Student: The target is HPr, a phosphocarrier protein from Eubacteriales: MYRYETAVKNPTGLHARPASQMTQLCKKFSDNIALVCGTNRVNPKSIISILSAGIKQGTAVTVEVEGENEEAVCMQIVSLIENLTD

The starting nanobody, numbered sequentially, is: QVQLVESGGGSVQAGGSLRLSCVASGDTPNIYFYGWFRQAPGKEREGVAALDIELGSTYYADSVKGRFTVSLDNAKNTVYLQMNSLKPEDTALYYCAAEYDVLDPSGEKRTEAYWGQGTQVTVSA

This is the structural model for those sequences.
């Protein structure tokens, strides 16, 4: 398991467009992936799961990945979160 | 600006069907995403179904997959949620939401989201 804590900094958070980008990225990997926000455990391969969580600007997010390439996969997801602009 | 009005809620017995409607008005050509959400008493609001117009894709929560279908009638600016094989646990207030682009006063594109007032669905055992 590889874990990395980051935060959502863009004004609108993980709304529909970033959620779609996240889902498309995460579906490329066979690894088990979760976004952890407080006590909520979110499946980023599911746009519905992301949108249900209501992840807003300022939310601390821990990316958890378990699999063959867990560190590399985790850091790609972290990079997506940290480079959101809208 | 966009406004959303839901209708089609009501009471049915388990195993029944309902079709919810969400009529969008205003600046509807800029809508790129519709979502159906629900909230049961004492629970947090959860996503049910979504329609991504930019990708042409539909998505469903696992709890409703195979039973619910989201669709869009673009000519009527109406998104539907067909709910089949209803269960008591589907009882909730159902909301339609949309995301759309607007131009701010400086001419920059921004995303806004609007929510309807909700329509009640009650499924009895």
């Amino acid at each position: 398991m590889y874990r990395y804590e980051t935060a959502v900094k863009n004004p609108t958070g993980l709304h529909a467009r970033p959620a779609s980008q996240m889902t498309q990225l995460c579906k490329k990997f066979s690894d088990n992936i979760a976004l952890v926000c407080g006590t909520n455990r979110v499946n980023p391969k599911s746009i519905i799961s992301i949108l249900s969580a209501g992840i807003k600007q300022g939310t601390a997010v821990t990316v958890e990945v378990e699999g063959e390439n867990e560190e590399a996969v985790c850091m790609q997801i972290v990079s997506l979160i940290e480079n959101l602009t809208d | 600006q966009v406004q959303l009005v839901e209708s089609g809620g009501g009471s049915v017995q388990a195993g029944g069907s309902l079709r919810l409607s969400c009529v969008a008005s205003g600046d509807t050509p800029n809508i790129y995403f519709y979502g159906w959400f629900r909230q049961a008493p004492g629970k947090e609001r959860e996503g049910v179904a979504a329609l991504d117009i930019e990708l042409g894709s539909t998505y469903y929560a696992d709890s409703v997959k195979g039973r619910f279908t989201v669709s869009l009638d673009n000519a009527k600016n109406t998104v539907y949620l067909q709910m089949n094989s209803l269960k008591p646990e589907d009882t909730a207030l159902y909301y339609c939401a949309a995301e759309y682009d607007v131009l701010d006063p400086s001419g920059e594109k921004r995303t806004e989201a609007y929510w309807g007032q909700g329509t009640q669905v009650t499924v009895s055992a």

What is the site like?

Tutor: It is mostly helical. The target offers hydrophobic Ala16, Ile47, Ile48 and Leu51, alongside His15 and positively charged Arg17. The binder covers the hydrophobic part with Phe33, Phe37 and Tyr59, and forms salt bridges to Arg17 with Glu54 and Asp101. Nothing here is measured: structures are predicted, and a model's score for the interface decides each outcome.

Student: What happens with isoleucine in place of Phe33, phenylalanine in place of Leu55, asparagine in place of Tyr59 and asparagine in place of Glu99?

Tutor: The design is far inferior by the score, with no reliable pose. Phe33 originally meets the target's Ala16 and Leu51, and Tyr59 its Ile47 and Ile48. Losing both rings may hurt, but four simultaneous substitutions prevent assigning blame.

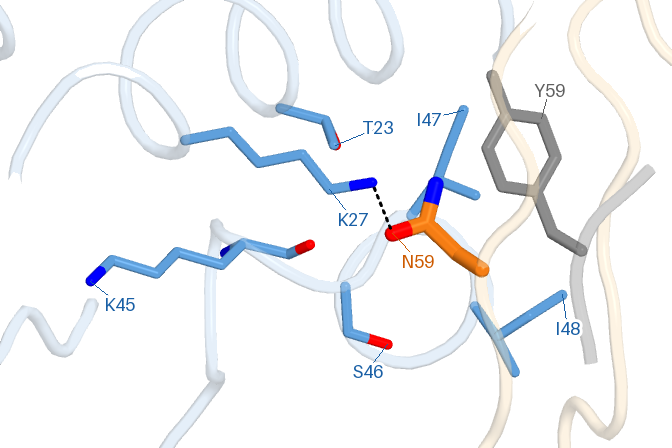
Asparagine in place of Tyr59 near the target's Ile47 and Ile48, with the old side chain gray, the new orange and target residues blue. Only one of the repeated predictions is pictured each time, with dashes for its possible hydrogen bonds; the discussion ignores those that don't recur across predictions.

Student: And just leucine in place of Glu99, in CDR3?

Tutor: It underperforms badly in silico, and the pose becomes uncertain. Glu99 hydrogen-bonds to the target's His15 and the backbone of Ala16, so a bulky hydrophobic group may fit poorly in this polar spot.

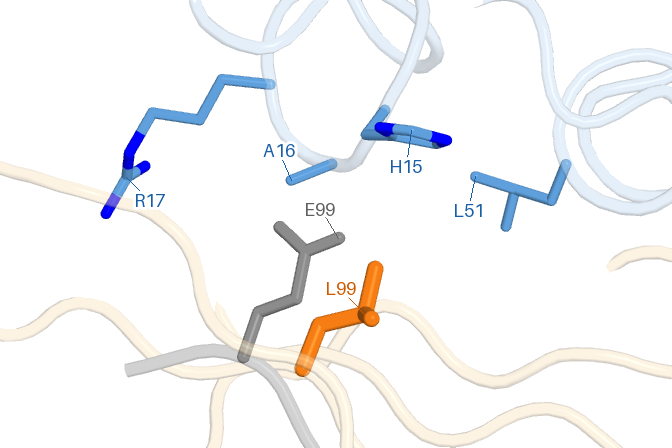
Leucine in place of Glu99, near the target's His15, Ala16 and Arg17.

Student: What about phenylalanine in place of Tyr32, aspartate in place of Gly56, serine in place of Glu99 and arginine in place of Glu108?

Tutor: This is expected to be a stronger binder and becomes the incumbent, our best design so far. Phe32 keeps tyrosine's contact with the target's Arg17 and adds Ala16. Elsewhere, Phe33 reaches Ile47 and Thr111 gains a hydrogen bond to Arg17. Ser99 only grazes Ala16, so glutamate's hydrogen bonds are dispensable here. Asp56 and Arg108 make no steady contact, and no single substitution can take the credit.

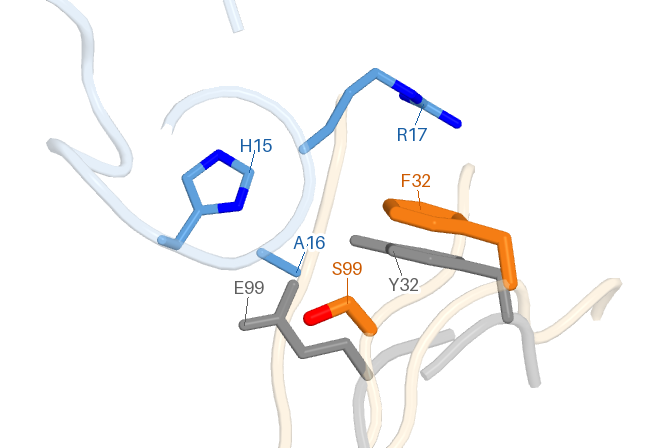
Serine in place of Glu99 and phenylalanine in place of Tyr32, near the target's His15, Ala16 and Arg17.

Student: How does leucine in place of Phe32, in CDR1, fare?

Tutor: By the score it is far inferior, and no dependable pose emerges. Leucine is hydrophobic too, which suggests that the target's Ala16 and Arg17 favor a flat aromatic face.

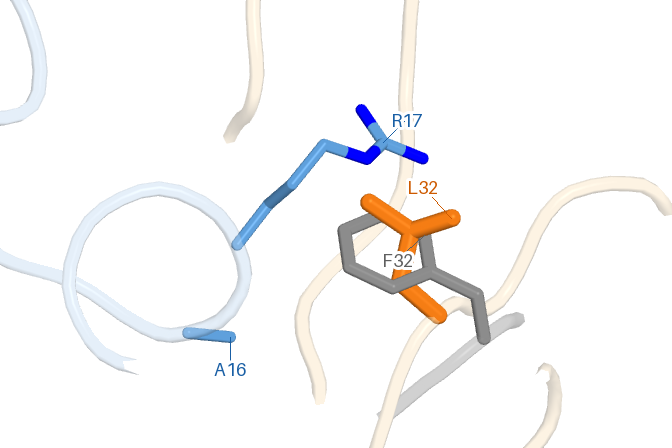
Leucine in place of Phe32, overlaid on the earlier pose by the target's Ala16 and Arg17.

Student: And proline in place of Phe32?

Tutor: A much weaker binder is expected, again without a settled pose. Proline lacks the reach of the ring lying against the target's Arg17, and may also distort CDR1.

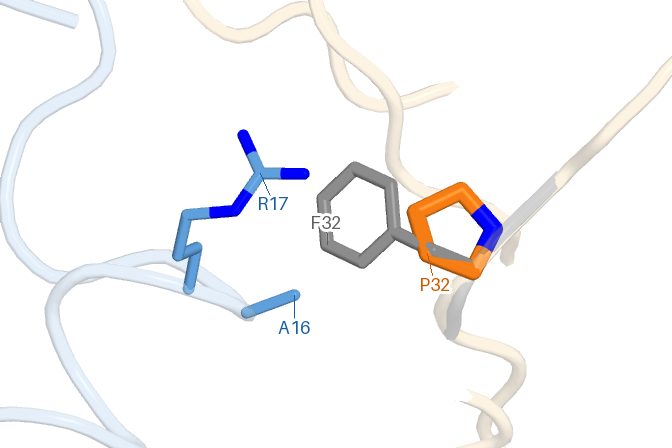
Proline in place of Phe32, overlaid on the earlier pose by the target's Ala16 and Arg17.

Student: What about alanine in place of Ser57, in CDR2?

Tutor: It is about level by the score, so the incumbent stays. Neither residue steadily touches the target, and the hydroxyl seems to matter little.

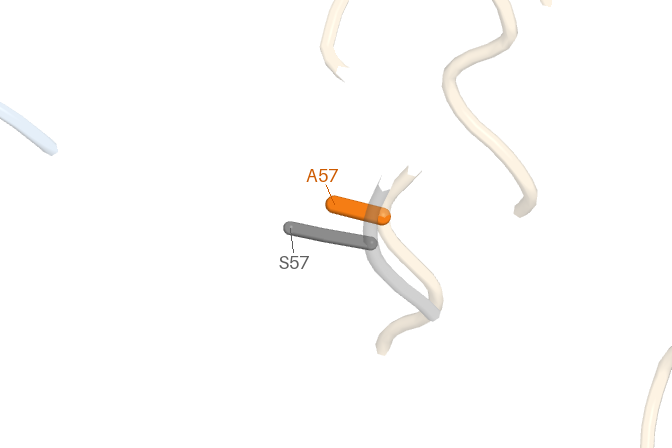
Alanine in place of Ser57, with no target residue close enough to draw.

Student: What does glutamate in place of Phe32 do?

Tutor: It underperforms heavily in silico and has no convincing pose. An acid could in principle pair with the target's Arg17, but apparently cannot replace the ring's packing there and on Ala16.

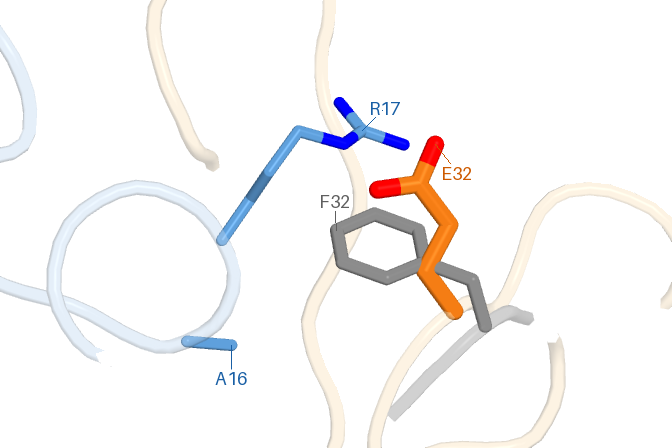
Glutamate in place of Phe32, overlaid on the earlier pose by the target's Ala16 and Arg17.

Student: And valine in place of Phe33, next door?

Tutor: That design is far inferior by the score, its placement uncertain. Phe33 spans the target's Ala16, Ile47 and Leu51, and valine is probably too short to do so.

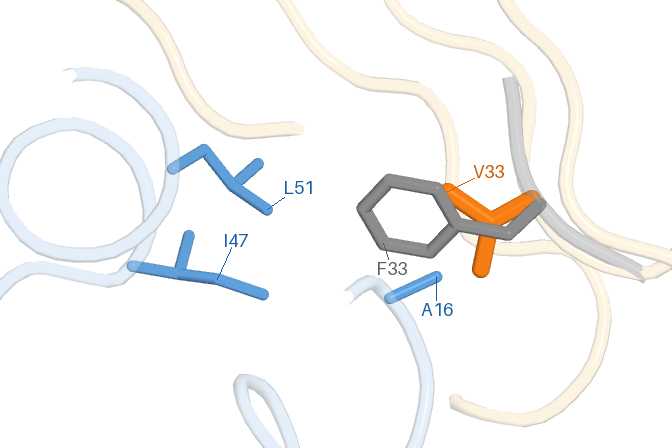
Valine in place of Phe33, overlaid on the earlier pose by the target's Ala16, Ile47 and Leu51.

Student: How about asparagine in place of Phe32, methionine in place of Leu55, proline in place of Ser99 and asparagine in place of Asp101?

Tutor: It is expected to be a weaker binder, and it docks differently. Position 32 leaves the target's Ala16 and Arg17, position 55 leaves Gln24, and position 101 loses its salt bridge. Pro99 instead rests against the target's Ser52, Ala53 and Gly54. Losing two holds on Arg17 may explain the shift.

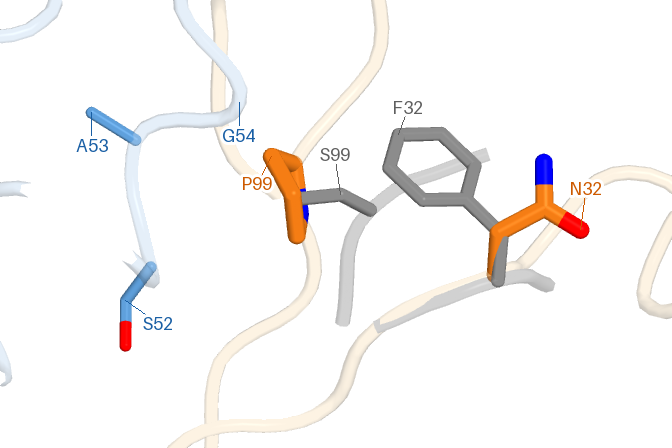
Proline in place of Ser99 and asparagine in place of Phe32, with the old binder overlaid on the new pose by the target's Ser52, Ala53 and Gly54.

Student: What about glycine in place of Tyr100, in CDR3?

Tutor: It outperforms the incumbent in silico and replaces it. Neither residue makes steady contact with the target, so contacts don't explain this. Glycine might let the loop settle more easily.

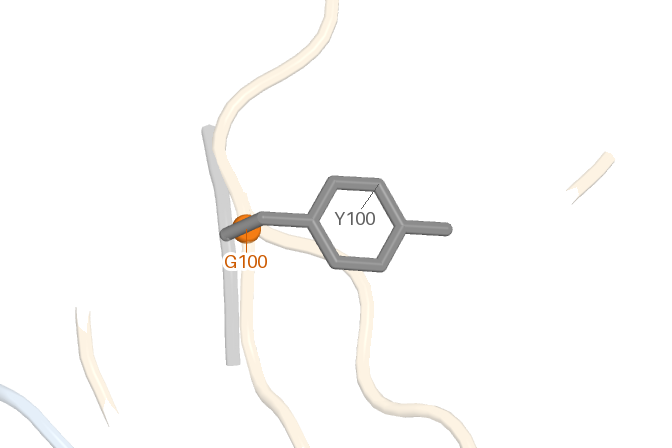
Glycine in place of Tyr100, with no target residue close enough to draw.

Student: And tyrosine in place of Phe33?

Tutor: The expectation is a much weaker binder, with no trustworthy pose. Only a hydroxyl is added, but it may be crowded or lack a partner among the target's Ala16, Ile47 and Leu51.

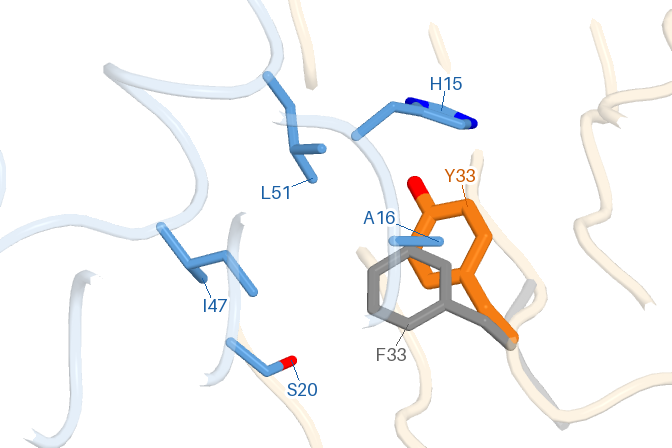
Tyrosine in place of Phe33, overlaid on the earlier pose by the target's Ala16, Ile47 and Leu51.

Student: What does glutamate in place of Phe32 do now that Gly100 is present?

Tutor: It is again far inferior by the score, with the pose unresolved. The ring against the target's Ala16 and Arg17 evidently still matters.

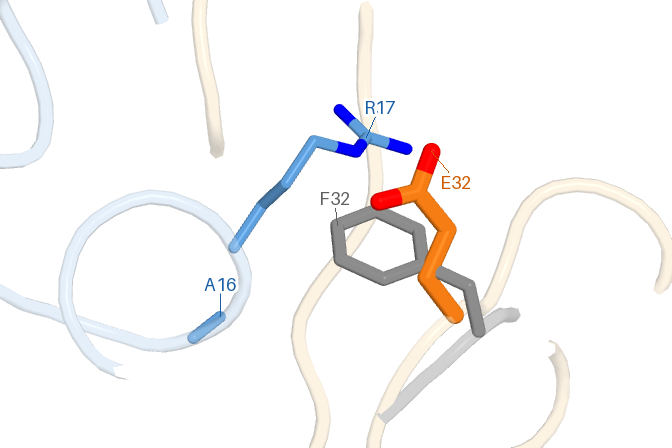
Glutamate in place of Phe32, overlaid on the earlier pose near the target's Ala16 and Arg17.

Student: What about aspartate in place of Arg108, in CDR3?

Tutor: In silico it underperforms by a wide margin. Neither residue steadily touches the target. The binder's Lys109 no longer lies near the target's Arg17, which should ease repulsion, so contacts don't account for the drop. The loop's shape may change.

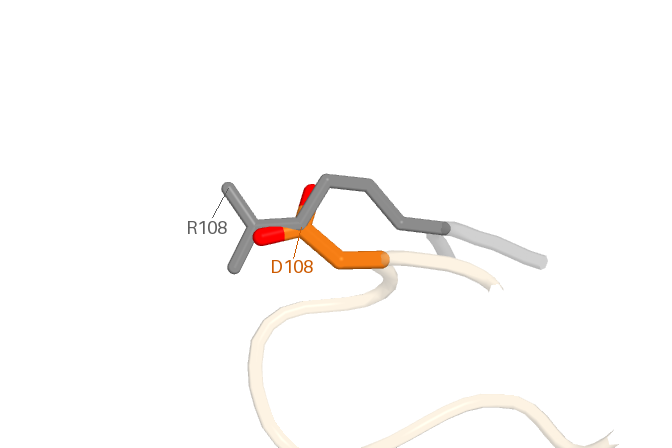
Aspartate in place of Arg108, with no target residue close enough to draw.

Student: And glutamate in place of Phe32, glutamine in place of Glu54, phenylalanine in place of Ser99 and glutamate in place of Asp101?

Tutor: This is expected to be a far weaker binder, lacking a reliable pose. Both acids that bridge to the target's Arg17 are altered, and position 99 gains bulk beside His15. Since Glu32 alone has a similar effect, we learn little about the other three.

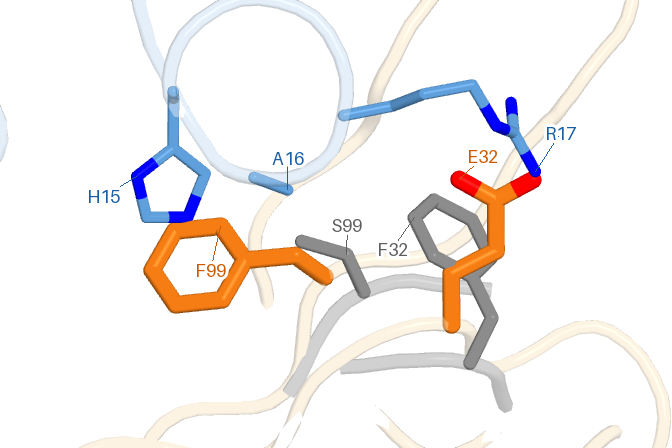
Glutamate in place of Phe32 and phenylalanine in place of Ser99, overlaid on the earlier pose by the target's His15, Ala16 and Arg17.

Student: How about tyrosine in place of Phe32, valine in place of Glu54, alanine in place of Leu55 and tryptophan in place of Tyr59?

Tutor: It underperforms sharply in silico, with no clear docking position. Valine cannot form a salt bridge to the target's Arg17, alanine offers Gln24 less surface, and tryptophan may crowd Ile47 and Ile48. Tyr32 is compatible with the starting pose, making it a less likely culprit, though none is isolated.

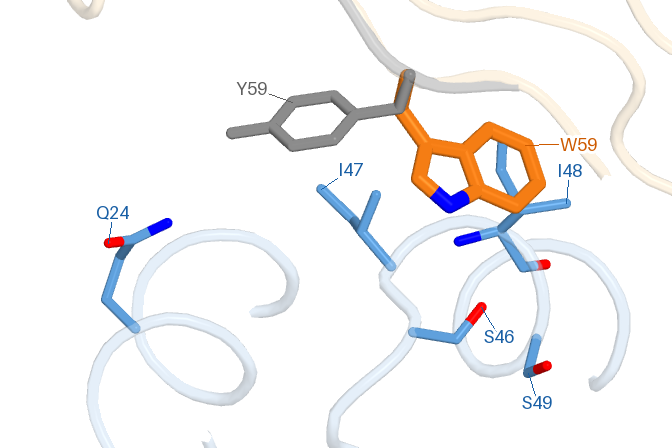
Tryptophan in place of Tyr59, overlaid on the earlier pose by the target's Ile47 and Ile48.

Student: And leucine in place of Ile53, in CDR2?

Tutor: It is superior by the score and becomes the incumbent. Neither side chain has a steady target contact, so any explanation is tentative. Moving the branch may help position the binder's neighboring Asp52 and Glu54.

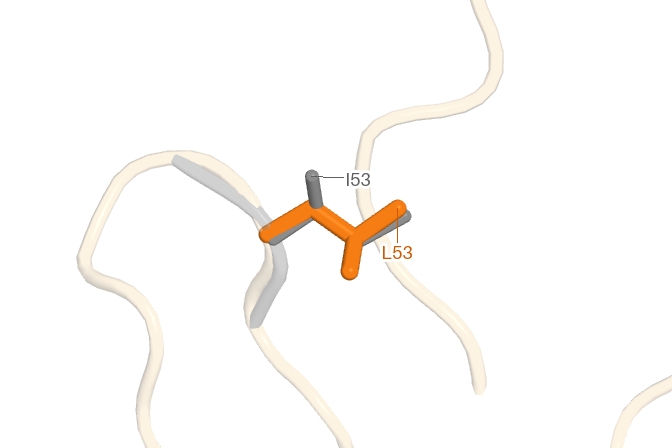
Leucine in place of Ile53, with no target residue close enough to draw.

Student: Which design is best overall?

Tutor: That one, which carries Phe32, Leu53, Asp56, Ser99, Gly100 and Arg108. It is far superior to the start by the score, and its interface is confidently predicted: QVQLVESGGGSVQAGGSLRLSCVASGDTPNIFFYGWFRQAPGKEREGVAALDLELDSTYYADSVKGRFTVSLDNAKNTVYLQMNSLKPEDTALYYCAASGDVLDPSGRKRTEAYWGQGTQVTVSA

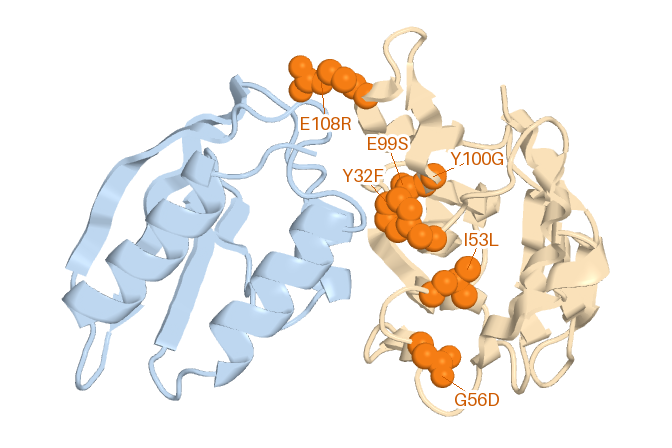
The final complex, with the target pale blue, the binder pale orange and side chains that differ from the start as orange spheres.

Student: So what does this target want?

Tutor: The predictions favor aromatic rings on its hydrophobic surface. The best support is for the binder's Phe32 against Ala16 and Arg17, and Phe33 across Ala16, Ile47 and Leu51. Phe37 also covers Leu51, and Tyr59 covers Ile47 and Ile48.

Around these, the modelled binder holds Arg17 with two acids, Glu54 and Asp101, and a hydrogen bond from Thr111. Its Asp52 bonds to the target's Ser20, its Gly47 backbone bonds to Ser52, and its Leu55 rests on Gln24, though none of these is tested alone.

The predictions argue against non-aromatic residues at binder position 32, valine or tyrosine at 33, leucine at 99 and aspartate at 108. They favor Leu53 and Gly100, so loop residues without steady target contacts deserve attention too.